Side-chain changes in a minibinder for glycine--tRNA ligase

The target was the beta subunit of glycine--tRNA ligase from Pseudomonadota, possibly a single domain of it: MSYFRTLEEAAALAAANKRVSNILAKADDPVHASLQAALLKDPAEITLATHLVVLLEKLQPMFETGRYQDALVELAALREPVDAFFDSVMVMAEDNQVRVNRLTLLSQLRELFLQVADISLLQ

The starting binder was a 69-residue design with two helices: QSSSSSSKEKFLFIEAVIIFMPMLELRLEIYEADEEGGEEEKKELKEELKFFEKQLDKILEKVEEEEKQ

Predicted complex (target, then binder):
Amino acid sequence: MSYFRTLEEAAALAAANKRVSNILAKADDPVHASLQAALLKDPAEITLATHLVVLLEKLQPMFETGRYQDALVELAALREPVDAFFDSVMVMAEDNQVRVNRLTLLSQLRELFLQVADISLLQ
Amino acid sequence: QSSSSSSKEKFLFIEAVIIFMPMLELRLEIYEADEEGGEEEKKELKEELKFFEKQLDKILEKVEEEEKQ
């Protein structure tokens, strides 16, 4: 039985591809301050930061051994921490150091996906 | 050398990454629109986010079907 993608699915991938290309084209030098754990004040911040660190370490061996289903499950596990972060954390905090740290966390999240996308497109 | 013990699984992963990236960007755009009081823009961005969320759900369902024994 052959897999056939619907017109809707093809359009979604095309739209997503266009946004990814725009993200890559807008990626200026991502030289950001290192994430400062002491400035992670909200539990949702701490949870997201923890998942990012662990995820990078988990994904590398999965890619090396071709465990893409396992990699997908781990990637999808980021949905809830990301949702909680945007639901509860004021990114534009009045305290400049807290604000920069929160923007740094989001930059690291974006950079993770850029690295994963880059590895995934290696064929 | 291609080591394709599961080419379908790699394609599903690639599709998920391609969908997930704009979801993250949309959340940032929604946050920025909310701060500026752009209710119409925020509504449109949320609808686009839900569309991509549904597409990601479809990919995850395909993975679950492959995993089921």

The site was mostly helical. It included hydrophobic target residues such as F63, L72, L75, F86, F113 and V116, charged ones such as R19, R79, D83 and R110, and a loop from V89 to M92. All structures and outcomes here were computed rather than measured, so every statement about binding is a prediction. Each trial mutated the incumbent, the best design up to that point, and was compared with it.

Trial 1 made F13L in the binder's first helix, where the phenylalanine lay among target F63, A71, L72, L75 and V116. The modelled interaction got weaker. Leucine kept most of those neighbors and reached target Y68, but lost L75. The smaller side chain probably filled this hydrophobic patch less completely.

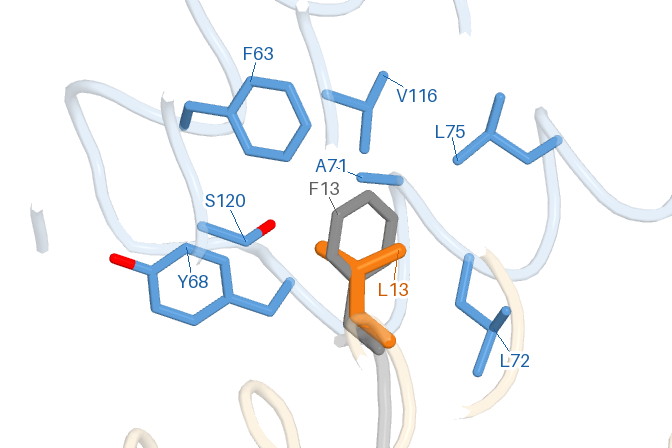
Binder F13L near target F63, Y68, L72, L75 and V116, with the old side chain gray, the new one orange and target residues blue. Here and below, any dashes link polar atoms that lie close in one sampled model; the text follows the consensus of the predictions, so the two can differ.

Trial 2 tested E9L, earlier in the same helix, replacing a glutamate that rested against target Q69. Computed binding was essentially unchanged, and E9 stayed. Leucine leaned on target Y68 instead, while binder V63 lost its backbone hydrogen bond to target Q69. One modest contact may simply have replaced others.

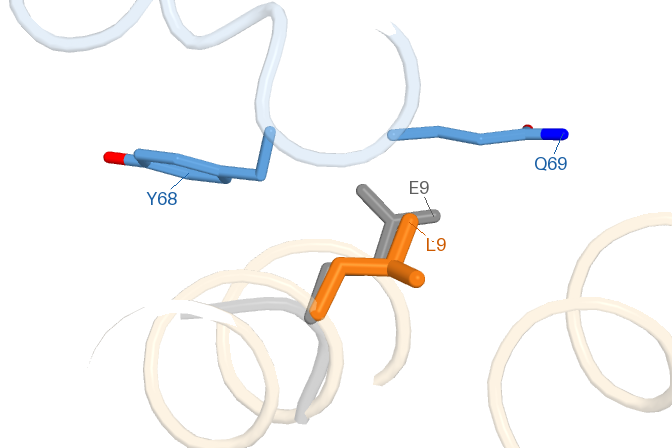
Binder E9L beside target Y68 and Q69.

Trial 3 combined V17I/E25Q in the first helix. The valine touched target V116 and A117, and the glutamate touched target I23. The pair was disfavored by the calculation. The variant could not be placed reliably on the target, so its contacts could not show whether the added bulk or the lost charge mattered.

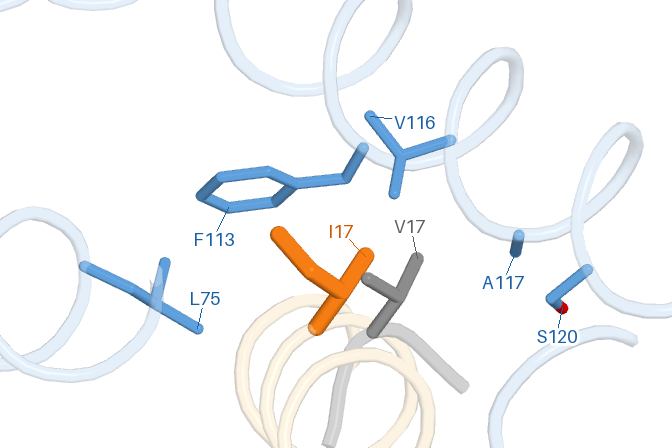
Binder V17I among target L75, F113, V116 and A117.

Trial 4 introduced F20V/E48I/K58S/V63F. Binder F20 lay against target L78, R79 and F113. On the second helix, E48 and K58 formed salt bridges with target R19 and E8 respectively, and V63 met target Q69 and L72. The predicted loss was large, and no trustworthy binding geometry emerged. Shrinking a central hydrophobic residue while removing charge pairs could have been costly, but the effects could not be separated.

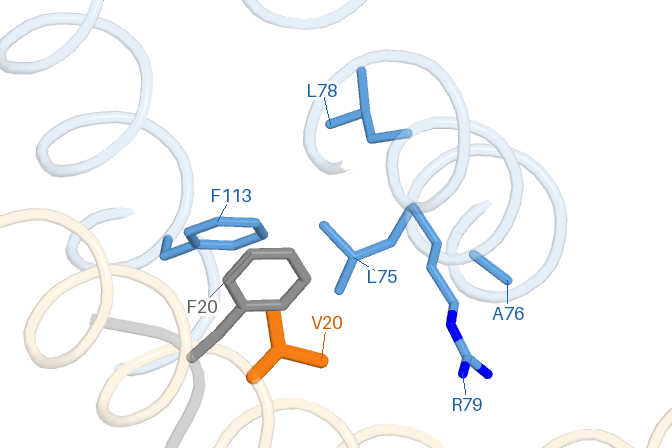
Binder F20V near target L75, L78, R79 and F113.

Trial 5 paired I18V/E67M. The isoleucine, on the first helix, contacted target A16, while the glutamate, near the binder's C-terminus, only grazed target Q69. Computed binding went down sharply. The position of the binder became uncertain, and the sparse original contacts did not explain so large an effect.

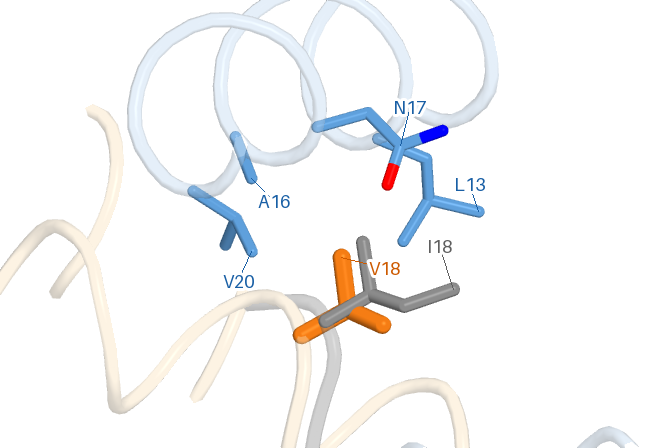
Binder I18V beside target L13, A16, N17 and V20.

Trial 6 made K10E/I18Y/F20S/E35L along the first helix. K10 had touched target Y68 and Q123, I18 target A16, F20 target L78, R79 and F113, and E35 target M92. The set was predicted to be very damaging. No dependable arrangement of the complex was found. Serine would be a poor match for the hydrophobic surroundings of position 20, though any of the other mutations could have contributed.

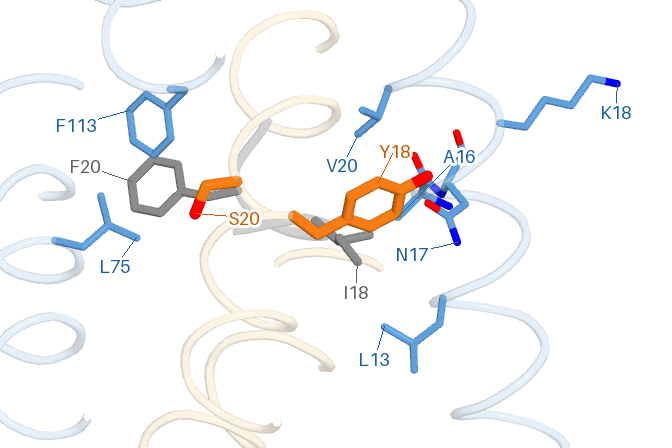
Binder I18Y and F20S, overlaid on the earlier design's pose, near target L13, A16, L75 and F113.

Trial 7 tried E9A/L26F/E53D/I59L. Binder E9 met target Q69 and L26 met target R19; on the second helix, E53 sat near the like-charged target D83 and I59 brushed target L72. The modelled interaction became much weaker, again without a credible placement. Aspartate preserved the negative charge and generally suits helices less well than glutamate, but the cause remained unresolved.

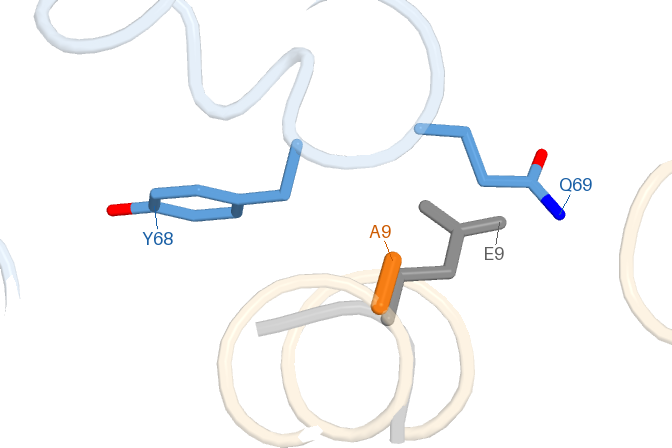
Binder E9A, overlaid on the earlier design's pose, beside target Y68 and Q69.

Trial 8 made Y31Q, late in the first helix. The tyrosine leaned on target V91 and hydrogen-bonded to the backbone of target V91 and M92. This was a predicted gain, and the variant became the incumbent. Glutamine hydrogen-bonded to the backbone of target F86, V89 and V91 and lay against M90. Its flexible side chain ends in an amide that both donates and accepts hydrogen bonds, which probably suited the loop's exposed backbone.

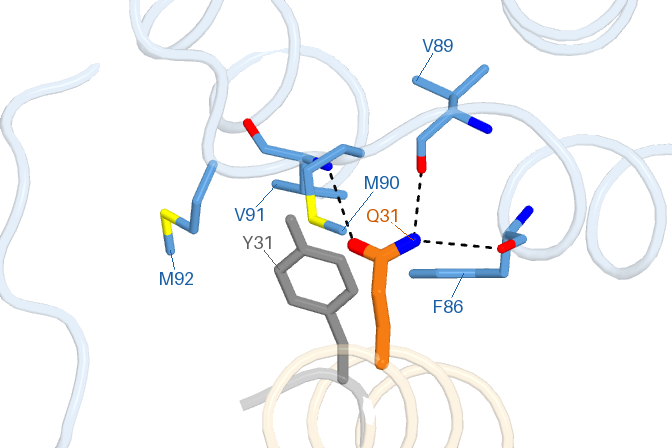
Binder Y31Q beside target F86, V89, M90, V91 and M92.

Trial 9 added S6T/V17W/L45W/E48Q. In the incumbent, S6 skimmed target G66 and Y68, V17 touched target F113, L45 lay at the edge of target R19, and E48 formed a salt bridge with that arginine. Computed binding fell. W17 reached target L59, L75, F113, V116 and A117, and W45 settled against target R19, but the salt bridges from binder E48 to target R19 and from binder E15 to target R5 vanished. The extra hydrophobic contact apparently did not make up for the other changes.

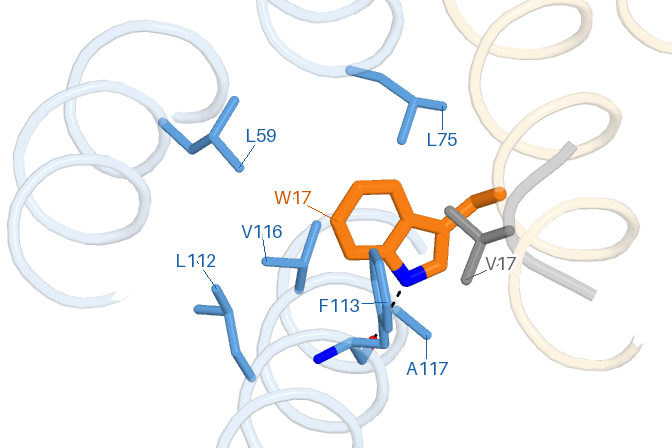
Binder V17W among target L59, L75, F113, V116 and A117.

Trial 10 tested D57S on the second helix, where aspartate formed a salt bridge with target R79. The mutation was predicted to be tolerated, with no advantage, so D57 remained. Serine hydrogen-bonded to the same arginine, and binder K54 gained a salt bridge to target E8. A neutral polar partner seemed sufficient for R79.

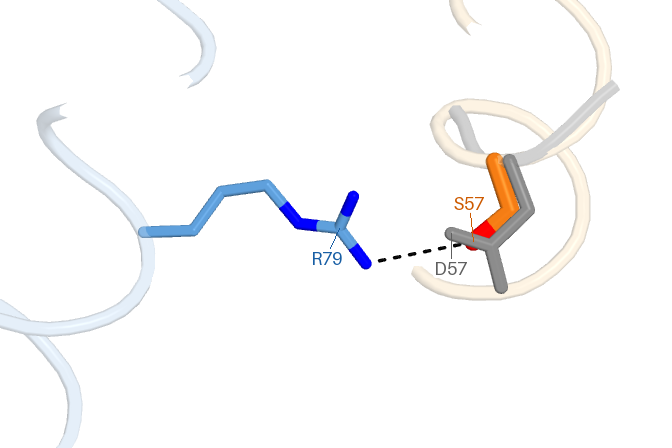
Binder D57S beside target R79.

Trial 11 combined F13L/F20M. Binder F13 then contacted target L59, F63, A71, L72 and V116, while F20 contacted target L75, L78, R79, V82 and F113. The calculation favored the pair, and both were carried forward. L13 touched target Y68, L72 and V116, and M20 touched target L75 and F113. Binder A16 and V17 newly met target L72 and V116 respectively, suggesting that slimmer side chains let the helix settle differently. F13L alone had been disfavored in the starting design, so its effect may have depended on M20 or Q31; F20M was never tested alone.

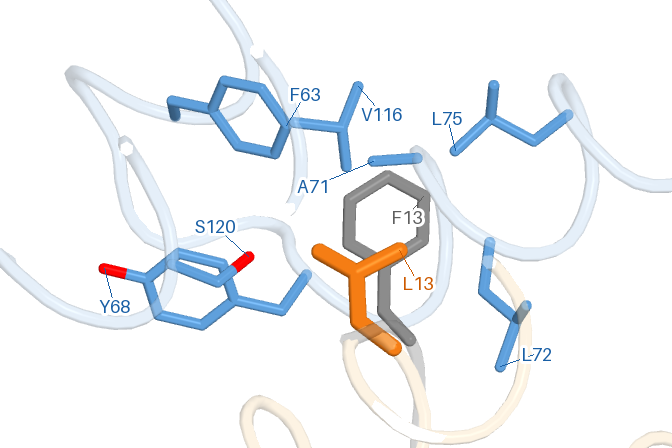
Binder F13L among target F63, Y68, A71, L72, L75 and V116.

Trial 12 made L13Y/M21D/L24I/V63Y. L13 lay against target Y68, L72 and V116, M21 against target F113 and L114, L24 against target I23, F86, L109 and R110, and V63 against target Q69. A large predicted loss followed. Both tyrosines found broader contact and I24 kept target F86 and L109, but D21 traded its hydrophobic partners for target R110. Binder A16 and V17 also lost contacts. A charge beside the hydrophobic face and renewed bulk at position 13 were both plausible causes.

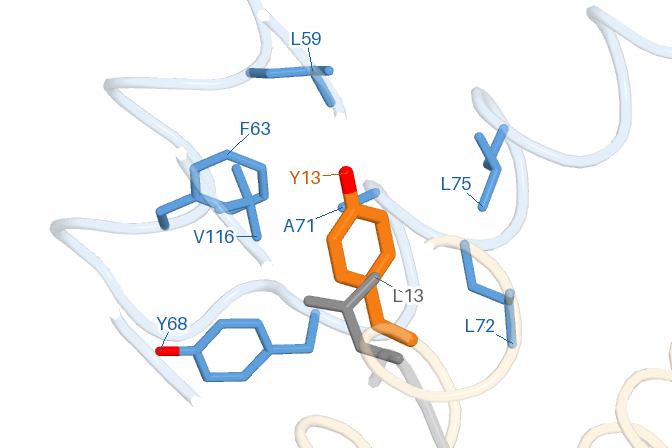
Binder L13Y among target F63, Y68, A71, L72, L75 and V116.

Trial 13 introduced L12M/L26I/E29W/E53M. Binder L12, L26 and E53 made only glancing contact with target L72, R19 and R79 respectively, whereas E29 formed a salt bridge with target R19 and a hydrogen bond to N22. The set was predicted to be damaging. The methionines remained marginal, I26 had no stable partner, and W29 rested on target I23. Losing the polar interactions of E29 was a likely contributor, though it was not isolated.

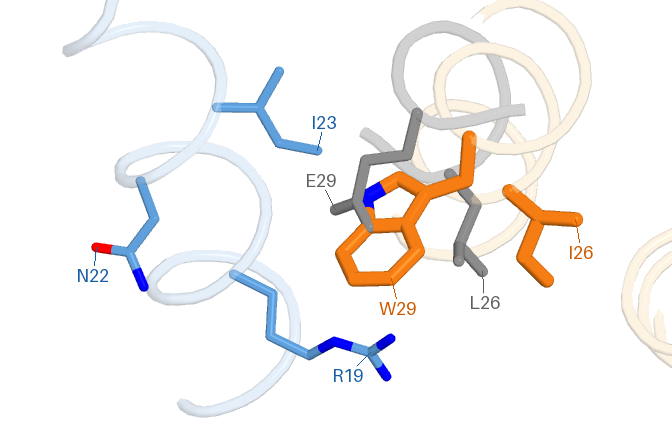
Binder E29W and L26I near target R19, N22 and I23.

Trial 14 tried M20I/E29Q/E48Q/L60A. M20 touched target L75 and F113, both glutamates paired with target R19, and L60, on the second helix, touched target A76. Computed binding dropped steeply. I20 kept only F113, Q29 made faint contact, and Q48 and A60 had no lasting partners. Thinner hydrophobic packing and the loss of charge pairing at target R19 probably acted together.

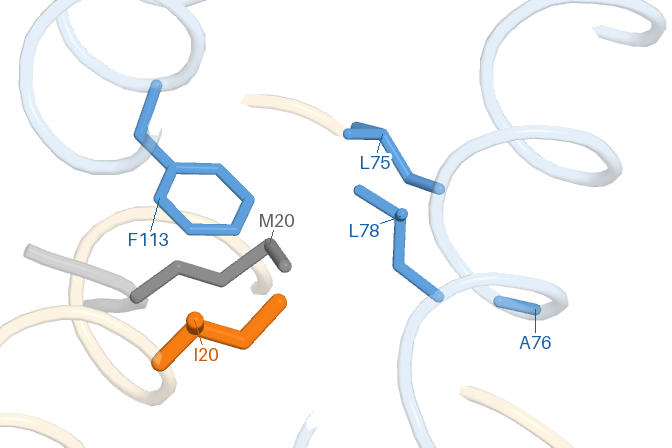
Binder M20I near target L75, A76, L78 and F113.

Trial 15 paired L13A/A16V, about a helical turn apart. The leucine contacted target Y68, L72 and V116, and the alanine contacted target L72. The modelled interaction weakened. A13 touched target F63 and L72 but no longer Y68 or V116, and V16 only skimmed target L72 and L75. Moving bulk along the helix apparently did not replace the leucine's packing.

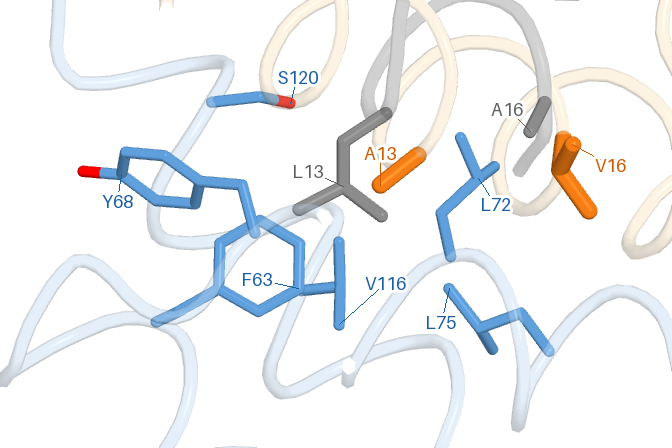
Binder L13A and A16V near target F63, Y68, L72, L75 and V116.

Trial 16 made L13N/Q31G/E53N/I59V. L13 met target Y68, L72 and V116, Q31 hydrogen-bonded to the backbone in and beside the target loop, and E53 and I59 lightly touched target R79 and L72 respectively. The set was tolerated in the calculation, without displacing the incumbent. The binder shifted, and G31 had no steady contact. However, N13 hydrogen-bonded to the backbone of target Y68 and L72, N53 hydrogen-bonded to target R79, and V59 lay against target L72. These interactions may have offset the loss at the loop.

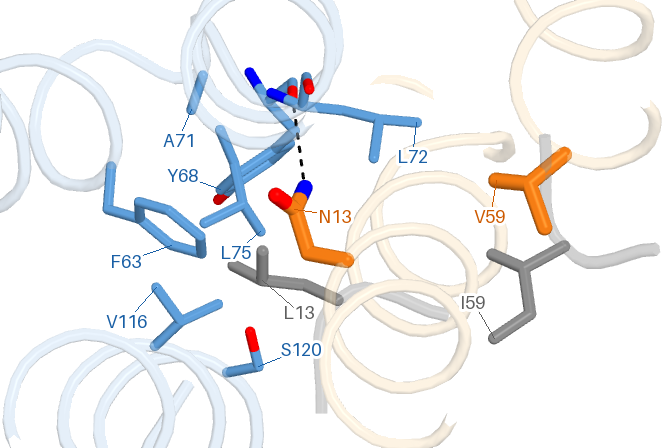
Binder L13N and I59V near target F63, Y68, L72 and V116.

Trial 17 introduced I14A/P22E/E25D/L28F in the first helix. I14 touched target S120, and P22 grazed target N17. E25 hydrogen-bonded to target S21 and the backbone of N22 and I23, and paired with target R110. L28 lay among target N22, I23, K26, F86 and V91. The combination was predicted to be advantageous and became the incumbent. A14 met target L121, D25 kept the salt bridge, and F28 added target M92 to the leucine's neighbors. E22 had no steady partner, but removing proline may have regularized the helix, while phenylalanine may have filled its pocket better. No mutation could be credited individually.

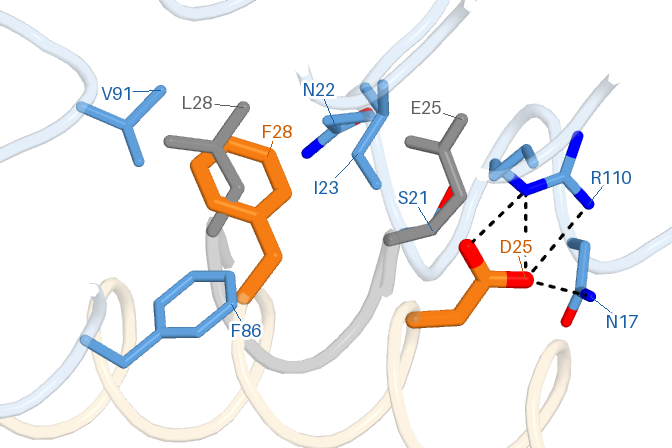
Binder L28F and E25D near target S21, N22, I23, F86, V91 and R110.

Trial 18 tested E15Q/K62E, one on each helix. Neither original residue had a persistent target contact by then. Computed binding stayed about level, and the incumbent was retained. The replacements also stayed clear of the target, which probably explained why their charges mattered little.

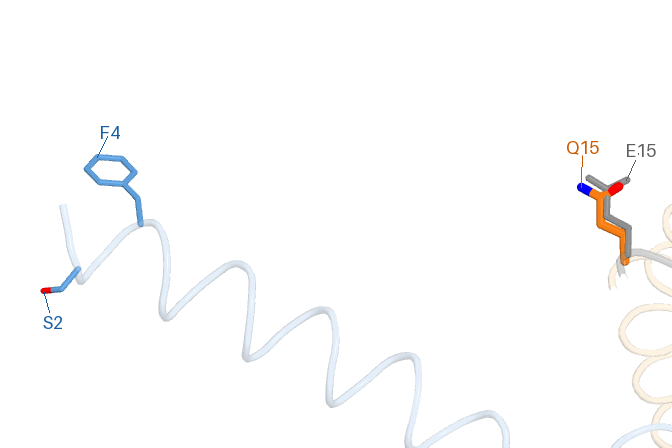
Binder E15Q with target S2 and F4.

The best design overall came from trial 17 and carried F13L/I14A/F20M/P22E/E25D/L28F/Y31Q. Its predicted binding was far stronger than that of the start, and its interface was modelled with confidence.

Its sequence was: QSSSSSSKEKFLLAEAVIIMMEMLDLRFEIQEADEEGGEEEKKELKEELKFFEKQLDKILEKVEEEEKQ

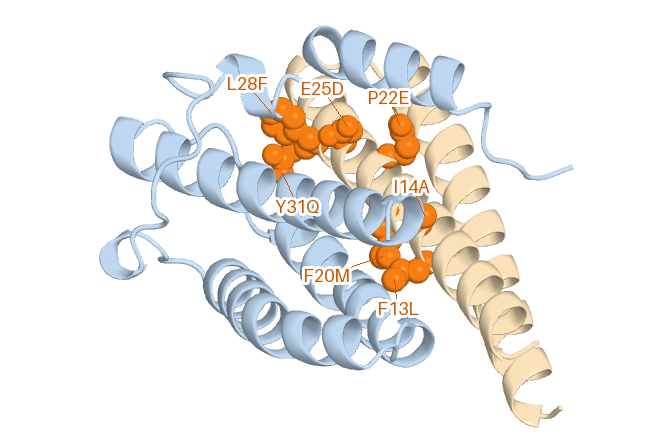
The final complex, with the target pale blue, the binder pale orange and side chains that differ from the start as orange spheres.

For this target, the predictions favored a hydrophobic stripe along the binder's first helix. L13, A16 and V17 covered the region around target L72 and V116, M20 and M21 flanked target F113, and L24 and F28 met target F86. Leucine at 13 with methionine at 20 was preferred to the phenylalanine pair, although asparagine at 13 was tolerated in a shifted complex. The second helix added support through L56, L60 and V63.

Around that stripe, the predictions favored polar partners: glutamine at 31 for the target loop's backbone, and aspartate or serine at 57 for target R79. The final model also paired binder D25, R27 and E32 with target R110, D83 and K26, although these salt bridges were not tested individually.

The calculation disfavored designs with valine, serine or isoleucine at 20, aspartate at 21, alanine or tyrosine at 13, larger residues at 17, or neutral replacements for glutamates facing target R19. Each came with other mutations, so these are cautions rather than rules. Additional contact did not by itself raise computed binding; the favored designs appeared to match side-chain size and polarity to each patch.